Stepwise mutation of a nanobody against the peptide chaperone PqqD from Hyphomicrobiales

The surface that the binder covers on its target, the pyrroloquinoline quinone biosynthesis peptide chaperone PqqD from Hyphomicrobiales, is a patch of neighbouring strands and the loops beside them. It is mixed in character: greasy side chains sit among arginines and acids, and strand and loop backbone is within reach of hydrogen bonds. PqqD is known for binding the precursor peptide from which the cofactor is made. All structures here are computer models, and every effect on binding is a prediction scored from those models, not a measurement.

Target sequence: MGDARCADAGLWRSGAHPARRIPSGGQKVSTPRTRAIVSQDARPTLPHHIRIQFDPVRQAWAVLSPERVFWPNDVSLDILRLCDGRSTVAAITDRLAAEYDADAKDVAADVHDFLQEWTDKLLVKL

Starting nanobody sequence: QVQLQESGGGLVQPGGSLRLSCAASGTIARILLLGWYRQAPGKERELVASIFSDGGTAYAESVEGRFTISRDNVKNTLYLQMNSLKPEDTAMYYCRDNTDDSWGQGTQVTVSS

On the target, the strands contribute Arg51, Gln53, Phe54, Asp55, Ala62, Leu64, Ser65, Arg68 and Val69, and the loops contribute His49, Val57, Arg58, Pro66, Glu67 and Trp71. In the starting model, the binder's CDR1 places Arg30 on Val57, Leu32 on Asp55, Leu64 and Trp71, and Leu33 along the stretch from Pro66 to Val69. In CDR2, Phe52 lies on Arg51, Leu64 and Ser65, Ser50 hydrogen-bonds to the backbone of Pro66, Ser53 hydrogen-bonds to Gln53, Asp54 forms a salt bridge with Arg51, and Ala58 rests on Pro66. In CDR3, Asn98 hydrogen-bonds to the backbone of Glu67 and Asp100 pairs with Arg58. The framework residues Tyr37 and Leu47 add contacts at Glu67 and Pro66. Each step below is compared with the template, meaning the best design up to that point.

The first step combines Leu32→Phe and Gly56→Arg with Arg96→Tyr in CDR3. According to the prediction, this variant binds the target far worse than the template, which stays as it is. In the template, Leu32 covers the target's Asp55, Leu64 and Trp71, while Gly56 only grazes Arg51 and Arg96 only grazes Glu67. The variant has no reliable modelled pose, so its new contacts cannot be read. One possible contribution is that Arg56 brings a positive charge close to the target's Arg51, but the three mutations cannot be separated.

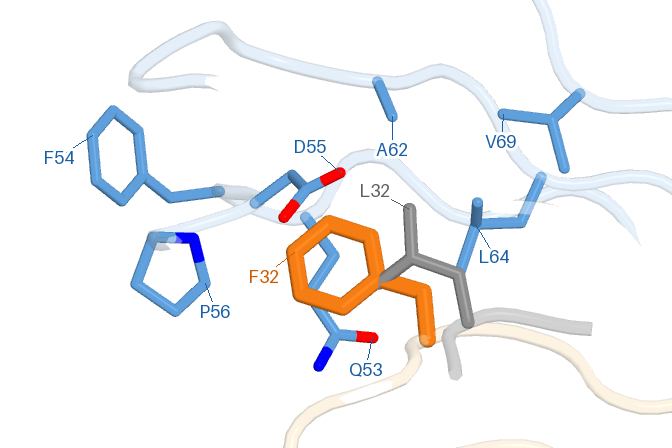
Close-up of Leu32→Phe, with the old side chain in gray, the new one in orange and the target's Gln53, Phe54, Asp55, Pro56, Ala62, Leu64 and Val69 in blue. Here and below, any dashes link polar atoms that lie close in one sampled model; only those that persist from model to model count as bonds in the text.

The next step combines Phe52→Tyr and Ala58→Val in CDR2 with Asp100→Glu in CDR3. When the three are modelled together, the complex with the target is predicted to be stabilized, and this variant becomes the template. Tyr52 keeps the packing of Phe52 on the target's Arg51, Leu64 and Ser65 and adds a hydrogen bond to the backbone of His49, which the phenylalanine side chain cannot make. Val58 still rests on Pro66, and Glu100 keeps the salt bridge with Arg58. Elsewhere, the binder's Tyr37 gains a hydrogen bond to Glu67, and contact with Trp71 passes from Leu32 to Thr99. The gain belongs to the set; no single mutation can claim it.

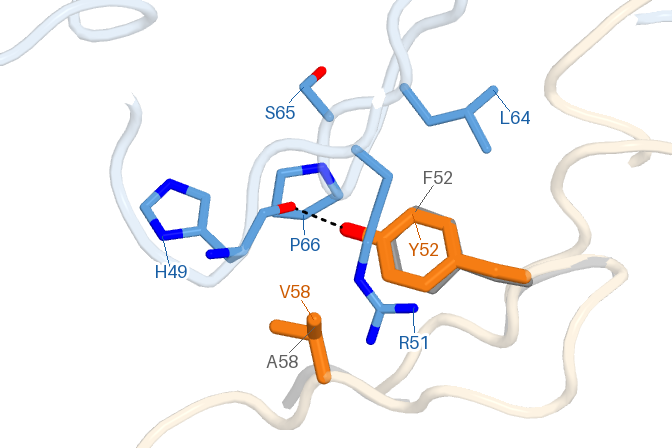
Close-up of Phe52→Tyr and Ala58→Val, with the target's His49, Arg51, Leu64, Ser65 and Pro66.

Ser50→Met follows, in CDR2. The predicted outcome of this mutation for engagement of the target is a loss, and the template is kept. Ser50 both touches the target's Pro66 and hydrogen-bonds to its backbone; Met50 keeps the touch but not the bond. The pose shifts, and Leu33 gives up Pro66, Glu67 and Arg68. Tyr37 and Arg96 pick up hydrogen bonds to the backbone of Pro66, and Val58 reaches His49, yet these do not make up the difference. Methionine's longer, nonpolar side chain probably suits this polar contact poorly.

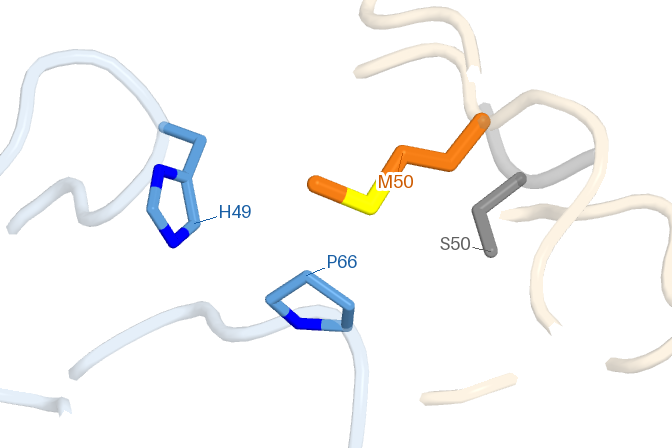
Close-up of Ser50→Met, with the target's His49 and Pro66.

In CDR3, the step is Asn98→Thr. According to the prediction, the Asn98→Thr variant binds the target better than the template, and it replaces it. Asn98 packs against the target's Glu67 and hydrogen-bonds to its backbone. Thr98 loses that bond but packs on both Glu67 and Arg68. Meanwhile, Leu33 no longer touches Pro66, Glu67 or Arg68 and is left with Val69. On balance the listed contacts do not explain the improvement.

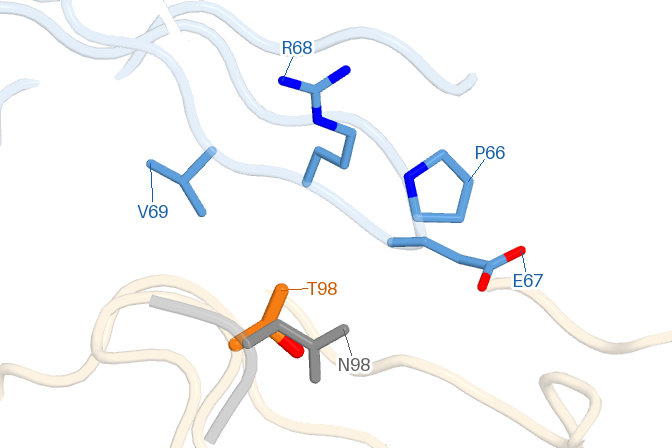
Close-up of Asn98→Thr, with the target's Pro66, Glu67, Arg68 and Val69.

The next variant carries Arg30→Trp and Leu33→Trp in CDR1 and Arg96→His in CDR3. When it is modelled, the complex with the target is predicted to be heavily destabilized, and the template stands. There, Arg30 packs on the target's Val57, Leu33 on Val69, and Arg96 hydrogen-bonds to the backbone of Glu67. None of the replacements has a dependable pose. Two bulky tryptophans in one loop may be hard to accommodate, though the model cannot show which mutation does the damage.

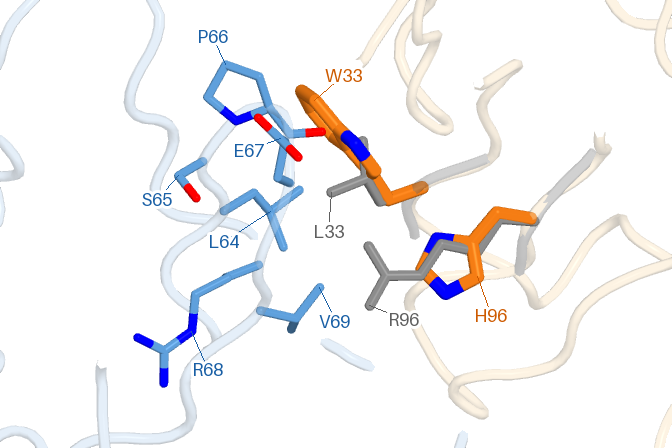
Close-up of Leu33→Trp and Arg96→His, with the variant laid onto the earlier design's pose and the target's Leu64, Ser65, Pro66, Glu67, Arg68 and Val69.

Leu33→Val is then tried alone. Its predicted outcome for engagement of the target is an improvement, and the valine is carried forward in the new template. Leu33 packs only on the target's Val69, whereas Val33 packs on both Leu64 and Val69. The framework residue Leu47 gives up its contact with Pro66 but keeps Glu67. A plausible reading is that the smaller hydrophobic side chain fits better between these two aliphatic target residues.

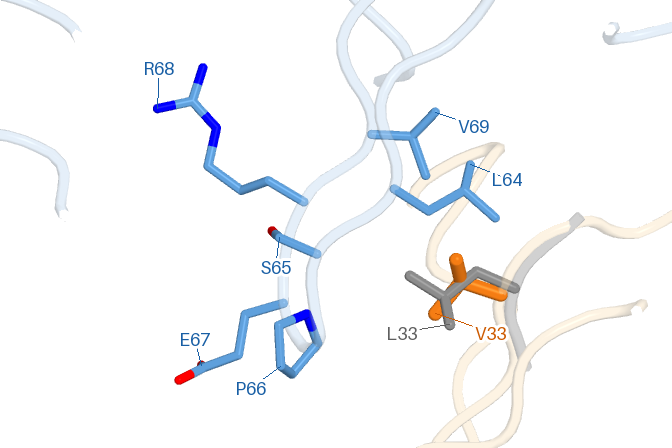
Close-up of Leu33→Val, with the target's Leu64, Ser65, Pro66, Glu67, Arg68 and Val69.

Ser53→Leu in CDR2 is joined by Thr98→Trp and Glu100→Tyr in CDR3. According to the prediction, this variant binds the target far worse than the template, which is retained. Ser53 loses its hydrogen bond to the target's Gln53, with Leu53 only skimming that residue. Trp98 keeps Glu67 but not Arg68, and Tyr100 barely meets Arg58, where Glu100 had a salt bridge. The binder's Val33, Arg96 and Thr99 also lose their contacts with Val69, the Glu67 backbone and Trp71, while Tyr37 gains a hydrogen bond to Glu67. Loss of the acid facing Arg58 probably matters, but its share cannot be isolated here.

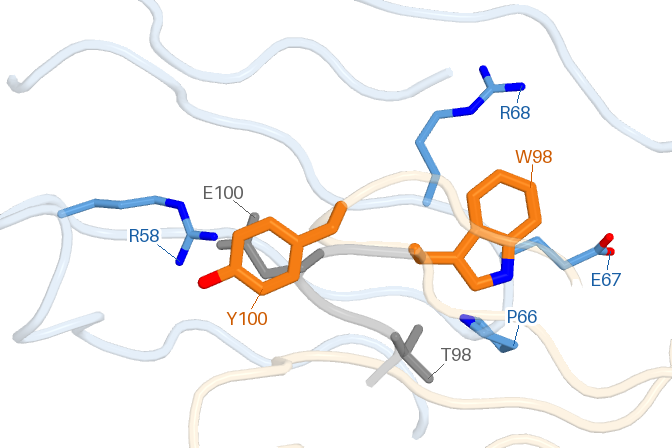
Close-up of Thr98→Trp and Glu100→Tyr, with the target's Arg58, Pro66, Glu67 and Arg68.

Val33→Ser returns to CDR1. When this mutation is modelled, the complex with the target is predicted to be destabilized, and Val33 remains in the template. Valine packs on the target's Leu64 and Val69; Ser33 does little more than graze Ser65 and Val69. The likely reason is that a small polar side chain gives up hydrophobic contact with an aliphatic part of the target.

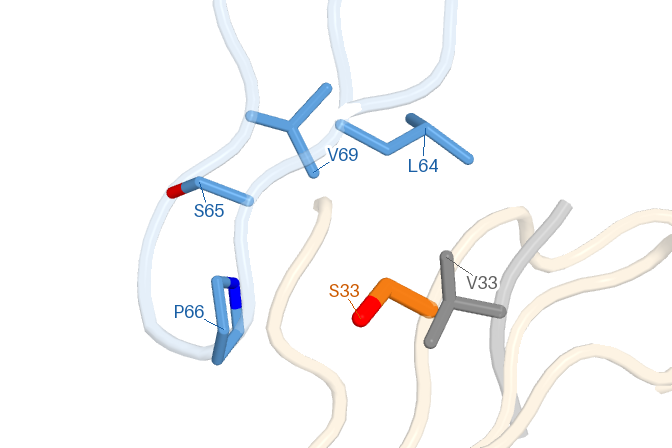
Close-up of Val33→Ser, with the target's Leu64, Ser65, Pro66 and Val69.

Tyr52→Ala trims the CDR2 aromatic to a methyl group. The predicted outcome for engagement of the target is a loss, so Tyr52 stays. In the template, Tyr52 packs on the target's Arg51, Leu64, Ser65 and Pro66 and hydrogen-bonds to the backbone of His49. Ala52 keeps only faint contact with Arg51 and Leu64. Ser50 also loses its hydrogen bond to the Pro66 backbone, while Asp54 packs more closely on Arg51. Alanine is probably too small to fill the space or replace the polar contact.

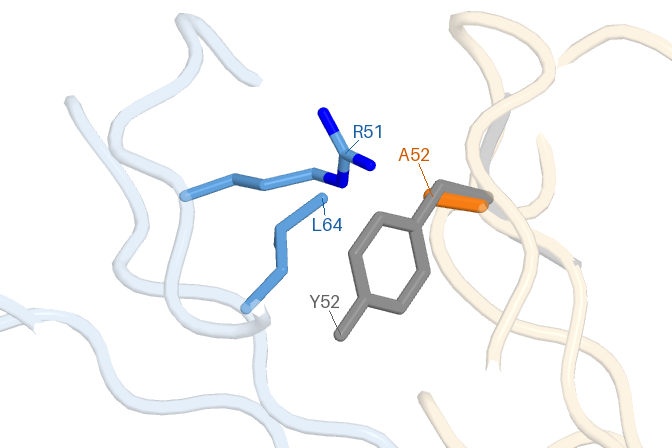
Close-up of Tyr52→Ala, with the old binder laid onto the new pose and the target's Arg51 and Leu64.

Leu32→Lys places a charge in CDR1. According to the prediction, the Leu32→Lys variant binds the target far worse than the template, which is unchanged. Lys32 still packs on the target's Asp55 and Leu64, as Leu32 does, and even adds a hydrogen bond to the backbone of Phe54. However, Arg30, Val33 and Thr99 lose Val57, Val69 and Trp71 respectively, and only Tyr52 gains a contact, on His49. The cost of burying a charged group beside Leu64 may outweigh the new bond.

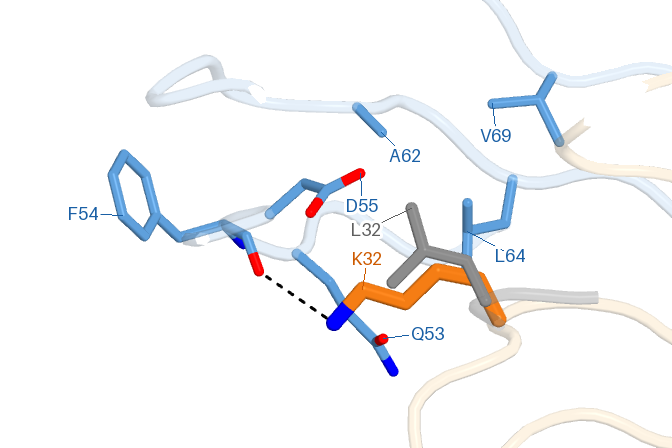
Close-up of Leu32→Lys, with the target's Gln53, Phe54, Asp55, Ala62, Leu64 and Val69.

Arg30→Pro changes the outer part of CDR1. When it is modelled, the complex with the target is predicted to be strongly destabilized, and Arg30 is kept. The direct contact survives, since Pro30 still packs on the target's Val57. The differences lie elsewhere: Val33 exchanges Val69 for Pro66, Leu47 leaves Glu67, and Ser50 loses its hydrogen bond to the Pro66 backbone. Leu32 gains Trp71, and Tyr37 gains a hydrogen bond to the Pro66 backbone. Proline's rigidity may disturb the loop, although the contacts alone do not prove it.

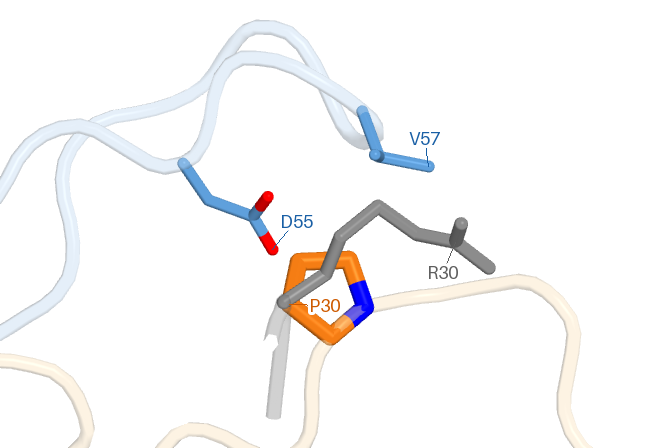
Close-up of Arg30→Pro, with the target's Asp55 and Val57.

Thr98→Phe tests an aromatic at this CDR3 position by itself. The predicted outcome for engagement of the target is a large loss, and Thr98 remains. Phe98 packs on the target's Glu67 but loses Arg68. Tyr37 gains a hydrogen bond to Glu67 and Leu47 gains Pro66, without rescuing the design. Phenylalanine is probably too large for the space that threonine occupies.

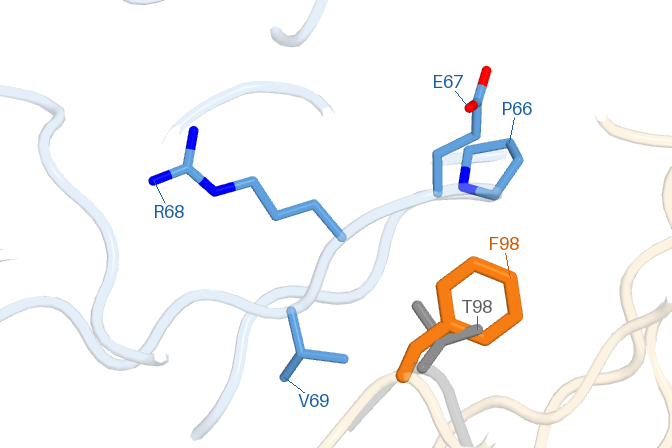
Close-up of Thr98→Phe, with the old binder laid onto the new pose and the target's Pro66, Glu67, Arg68 and Val69.

Asp101→Gly lies near the end of CDR3. According to the prediction, the Asp101→Gly variant binds the target about as well as the template, so Asp101 is left in place. Neither the aspartate nor the glycine makes a lasting contact with the target, which is consistent with the small effect.

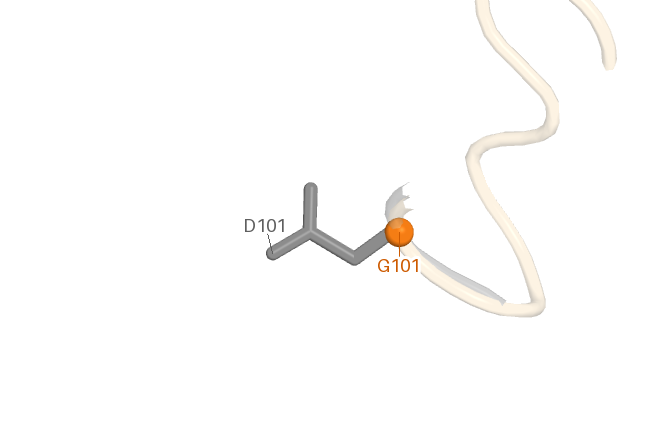
Close-up of Asp101→Gly, with the old binder laid onto the new pose and no target residue close enough to be drawn.

Glu100→Trp is the next CDR3 mutation. When it is modelled, the complex with the target is predicted to be severely destabilized, and the template keeps Glu100. The glutamate's salt bridge with the target's Arg58 is gone, and Trp100 hardly meets that residue. Val33 trades Val69 for Pro66, Leu47 trades Glu67 for Pro66, and Ser50 loses its hydrogen bond to the Pro66 backbone, while Tyr37 gains one there. The simplest inference is that a neutral aromatic cannot replace the acid's charge pairing with arginine.

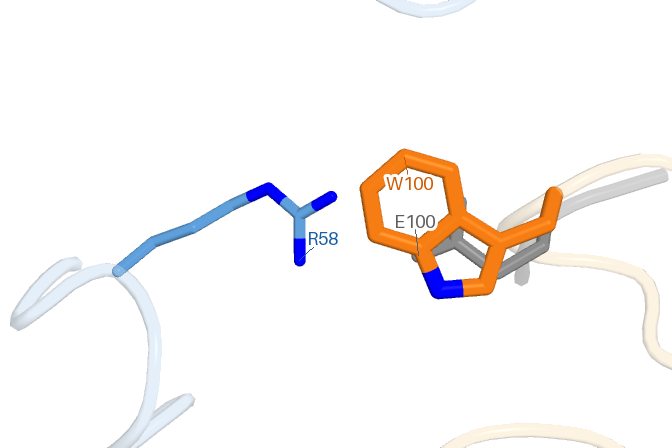
Close-up of Glu100→Trp, with the old binder laid onto the new pose and the target's Arg58.

Tyr52→Leu asks whether an aliphatic side chain can serve in CDR2. Its predicted outcome for engagement of the target is a loss, and Tyr52 is retained. Leu52 packs on the target's Arg51 alone. Contact with Leu64, Ser65 and Pro66 disappears, as does the hydrogen bond to the His49 backbone. Leucine is hydrophobic, but it has no polar group to replace tyrosine's hydroxyl.

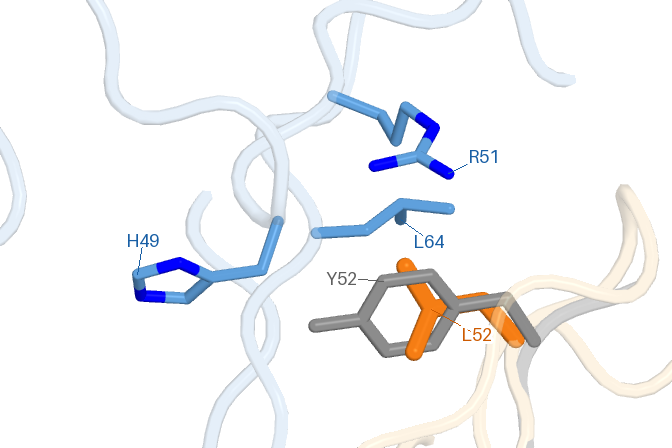
Close-up of Tyr52→Leu, with the old binder laid onto the new pose and the target's His49, Arg51 and Leu64.

Glu100→Lys reverses the charge in CDR3. According to the prediction, the Glu100→Lys variant binds the target worse than the template, which is not replaced. The salt bridge with the target's Arg58 is lost, and Lys100 finds no stable partner on the target. New contacts appear from Tyr37 to the Pro66 backbone, from Leu47 to Pro66 and from Val58 to His49, but they do not compensate. Repulsion between lysine and Arg58 is the likely problem.

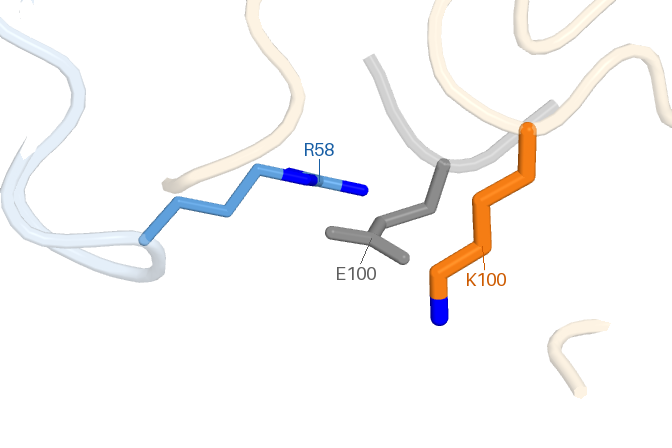
Close-up of Glu100→Lys, with the target's Arg58.

Tyr52→Ser and Val58→Thr in CDR2 are combined with Asp101→Tyr in CDR3. When the three are modelled together, the complex with the target is predicted to be destabilized by a wide margin, and the template holds. Tyr52 and Val58 supply its contacts with the target's His49, Arg51, Leu64, Ser65 and Pro66, whereas Asp101 has no steady contact. The variant's pose is too uncertain to interpret. Serine's small size at position 52 may contribute, but the effects remain entangled.

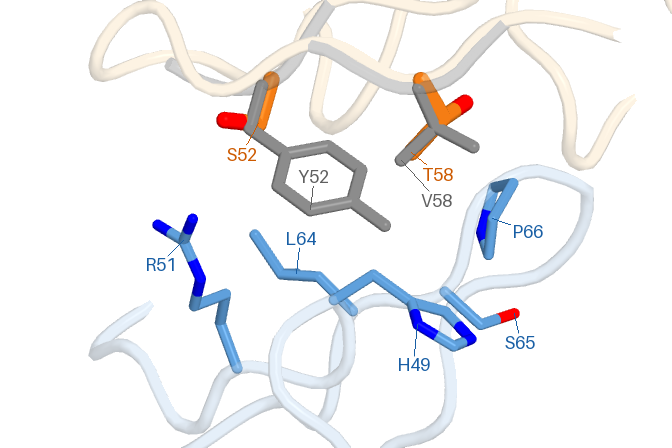
Close-up of Tyr52→Ser and Val58→Thr, with the variant laid onto the earlier design's pose and the target's His49, Arg51, Leu64, Ser65 and Pro66.

Val33→Leu and Val58→Ala, which restore two starting residues, come together with Thr98→Ile. The predicted outcome for engagement of the target is a loss, and the template is kept. Leu33 packs on the target's Glu67 and Val69 but leaves Leu64. Ala58 still rests on Pro66, and Ile98 holds Glu67 without Arg68. Ser50 stops packing on Pro66, Arg96 loses its hydrogen bond to the Glu67 backbone, and Leu47 gains Pro66. Leucine at position 33 probably contributes, given the earlier single exchange there, but the other two shares are unknown.

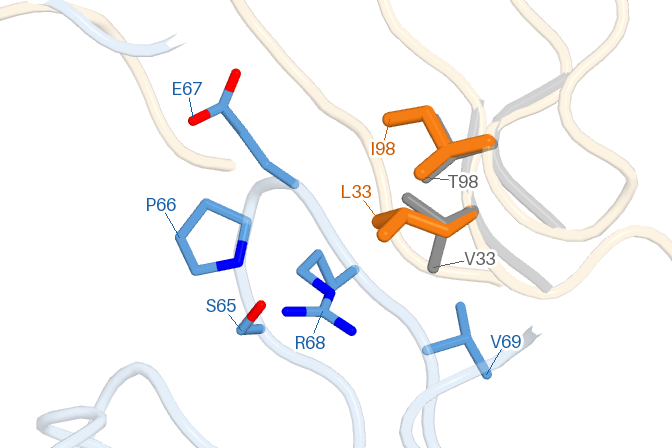
Close-up of Val33→Leu and Thr98→Ile, with the old binder laid onto the new pose and the target's Ser65, Pro66, Glu67, Arg68 and Val69.

Leu32→Tyr in CDR1 is combined with Thr99→Trp and Glu100→Met in CDR3. According to the prediction, this variant binds the target far worse than the template. Trp99 spreads over the target's Asp55, Ala62, Leu64, Val69 and Trp71, where Thr99 touches only Trp71. Tyr32 packs on Gln53 and Leu64, losing Asp55, and Met100 has no steady contact in place of the salt bridge with Arg58. Arg30 and Val33 lose Val57 and Val69, and Ser50 loses its hydrogen bond to the Pro66 backbone. Tyr37 and Thr98 gain hydrogen bonds to that backbone, and Val58 gains His49. Greater aromatic coverage evidently does not offset the other changes, perhaps including the lost charge pair.

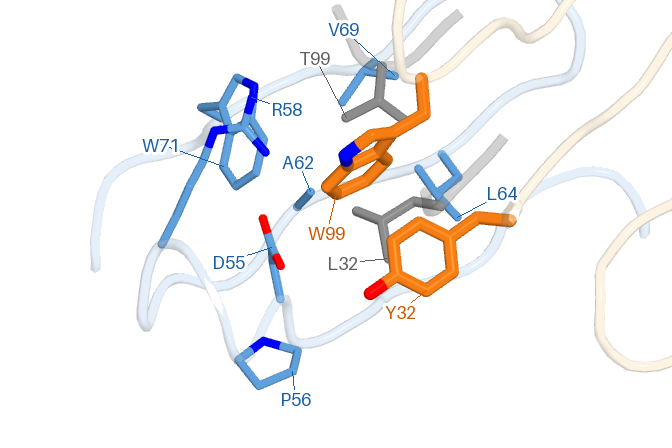
Close-up of Thr99→Trp and Leu32→Tyr, with the target's Asp55, Pro56, Arg58, Ala62, Leu64, Val69 and Trp71.

The best design overall is therefore the template established by Leu33→Val. It carries that mutation together with Phe52→Tyr, Ala58→Val, Asp100→Glu and Asn98→Thr, and it is predicted to bind far better than the starting nanobody.

Best design sequence: QVQLQESGGGLVQPGGSLRLSCAASGTIARILVLGWYRQAPGKERELVASIYSDGGTVYAESVEGRFTISRDNVKNTLYLQMNSLKPEDTAMYYCRDTTEDSWGQGTQVTVSS

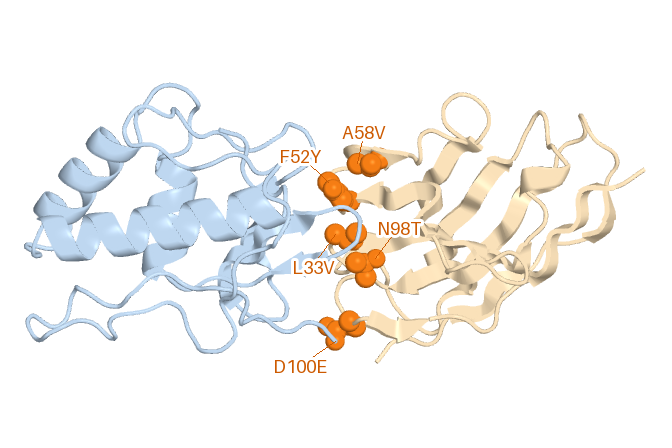
The whole final complex, with the target in pale blue, the binder in pale orange and the side chains that differ from the start as orange spheres.

What this target wants from a binder, as far as the predictions go, is a close fit with a few well-placed polar contacts. In CDR1, they favor a compact hydrophobic residue at position 33, facing the target's Leu64 and Val69: valine is preferred to leucine and serine in single exchanges. Leucine is favored at position 32 over lysine, while phenylalanine and tyrosine fare badly only in combinations. Arginine is favored over proline at position 30.

In CDR2, the predictions favor tyrosine at position 52, which unites broad packing with a hydrogen bond to the His49 backbone; alanine and leucine each fall short. Serine is preferred to methionine at position 50, by the Pro66 backbone. Valine at position 58 belongs to the best design, but its own contribution is never isolated. Asp54 pairs with the target's Arg51 throughout the template's history and is never tested.

In CDR3, they favor an acid at position 100 to face Arg58. Tryptophan and lysine both lose on their own, and tyrosine and methionine lose in company. Threonine at position 98 is preferred to asparagine and to phenylalanine, so bulk there is best avoided. Arg96 is replaced only in losing combinations, which makes keeping it prudent rather than proven. Position 101 tolerates glycine and appears to matter little. More broadly, the predictions caution against adding large aromatics or new positive charges merely to gain contact: extra touches on this surface often accompany the loss of better ones.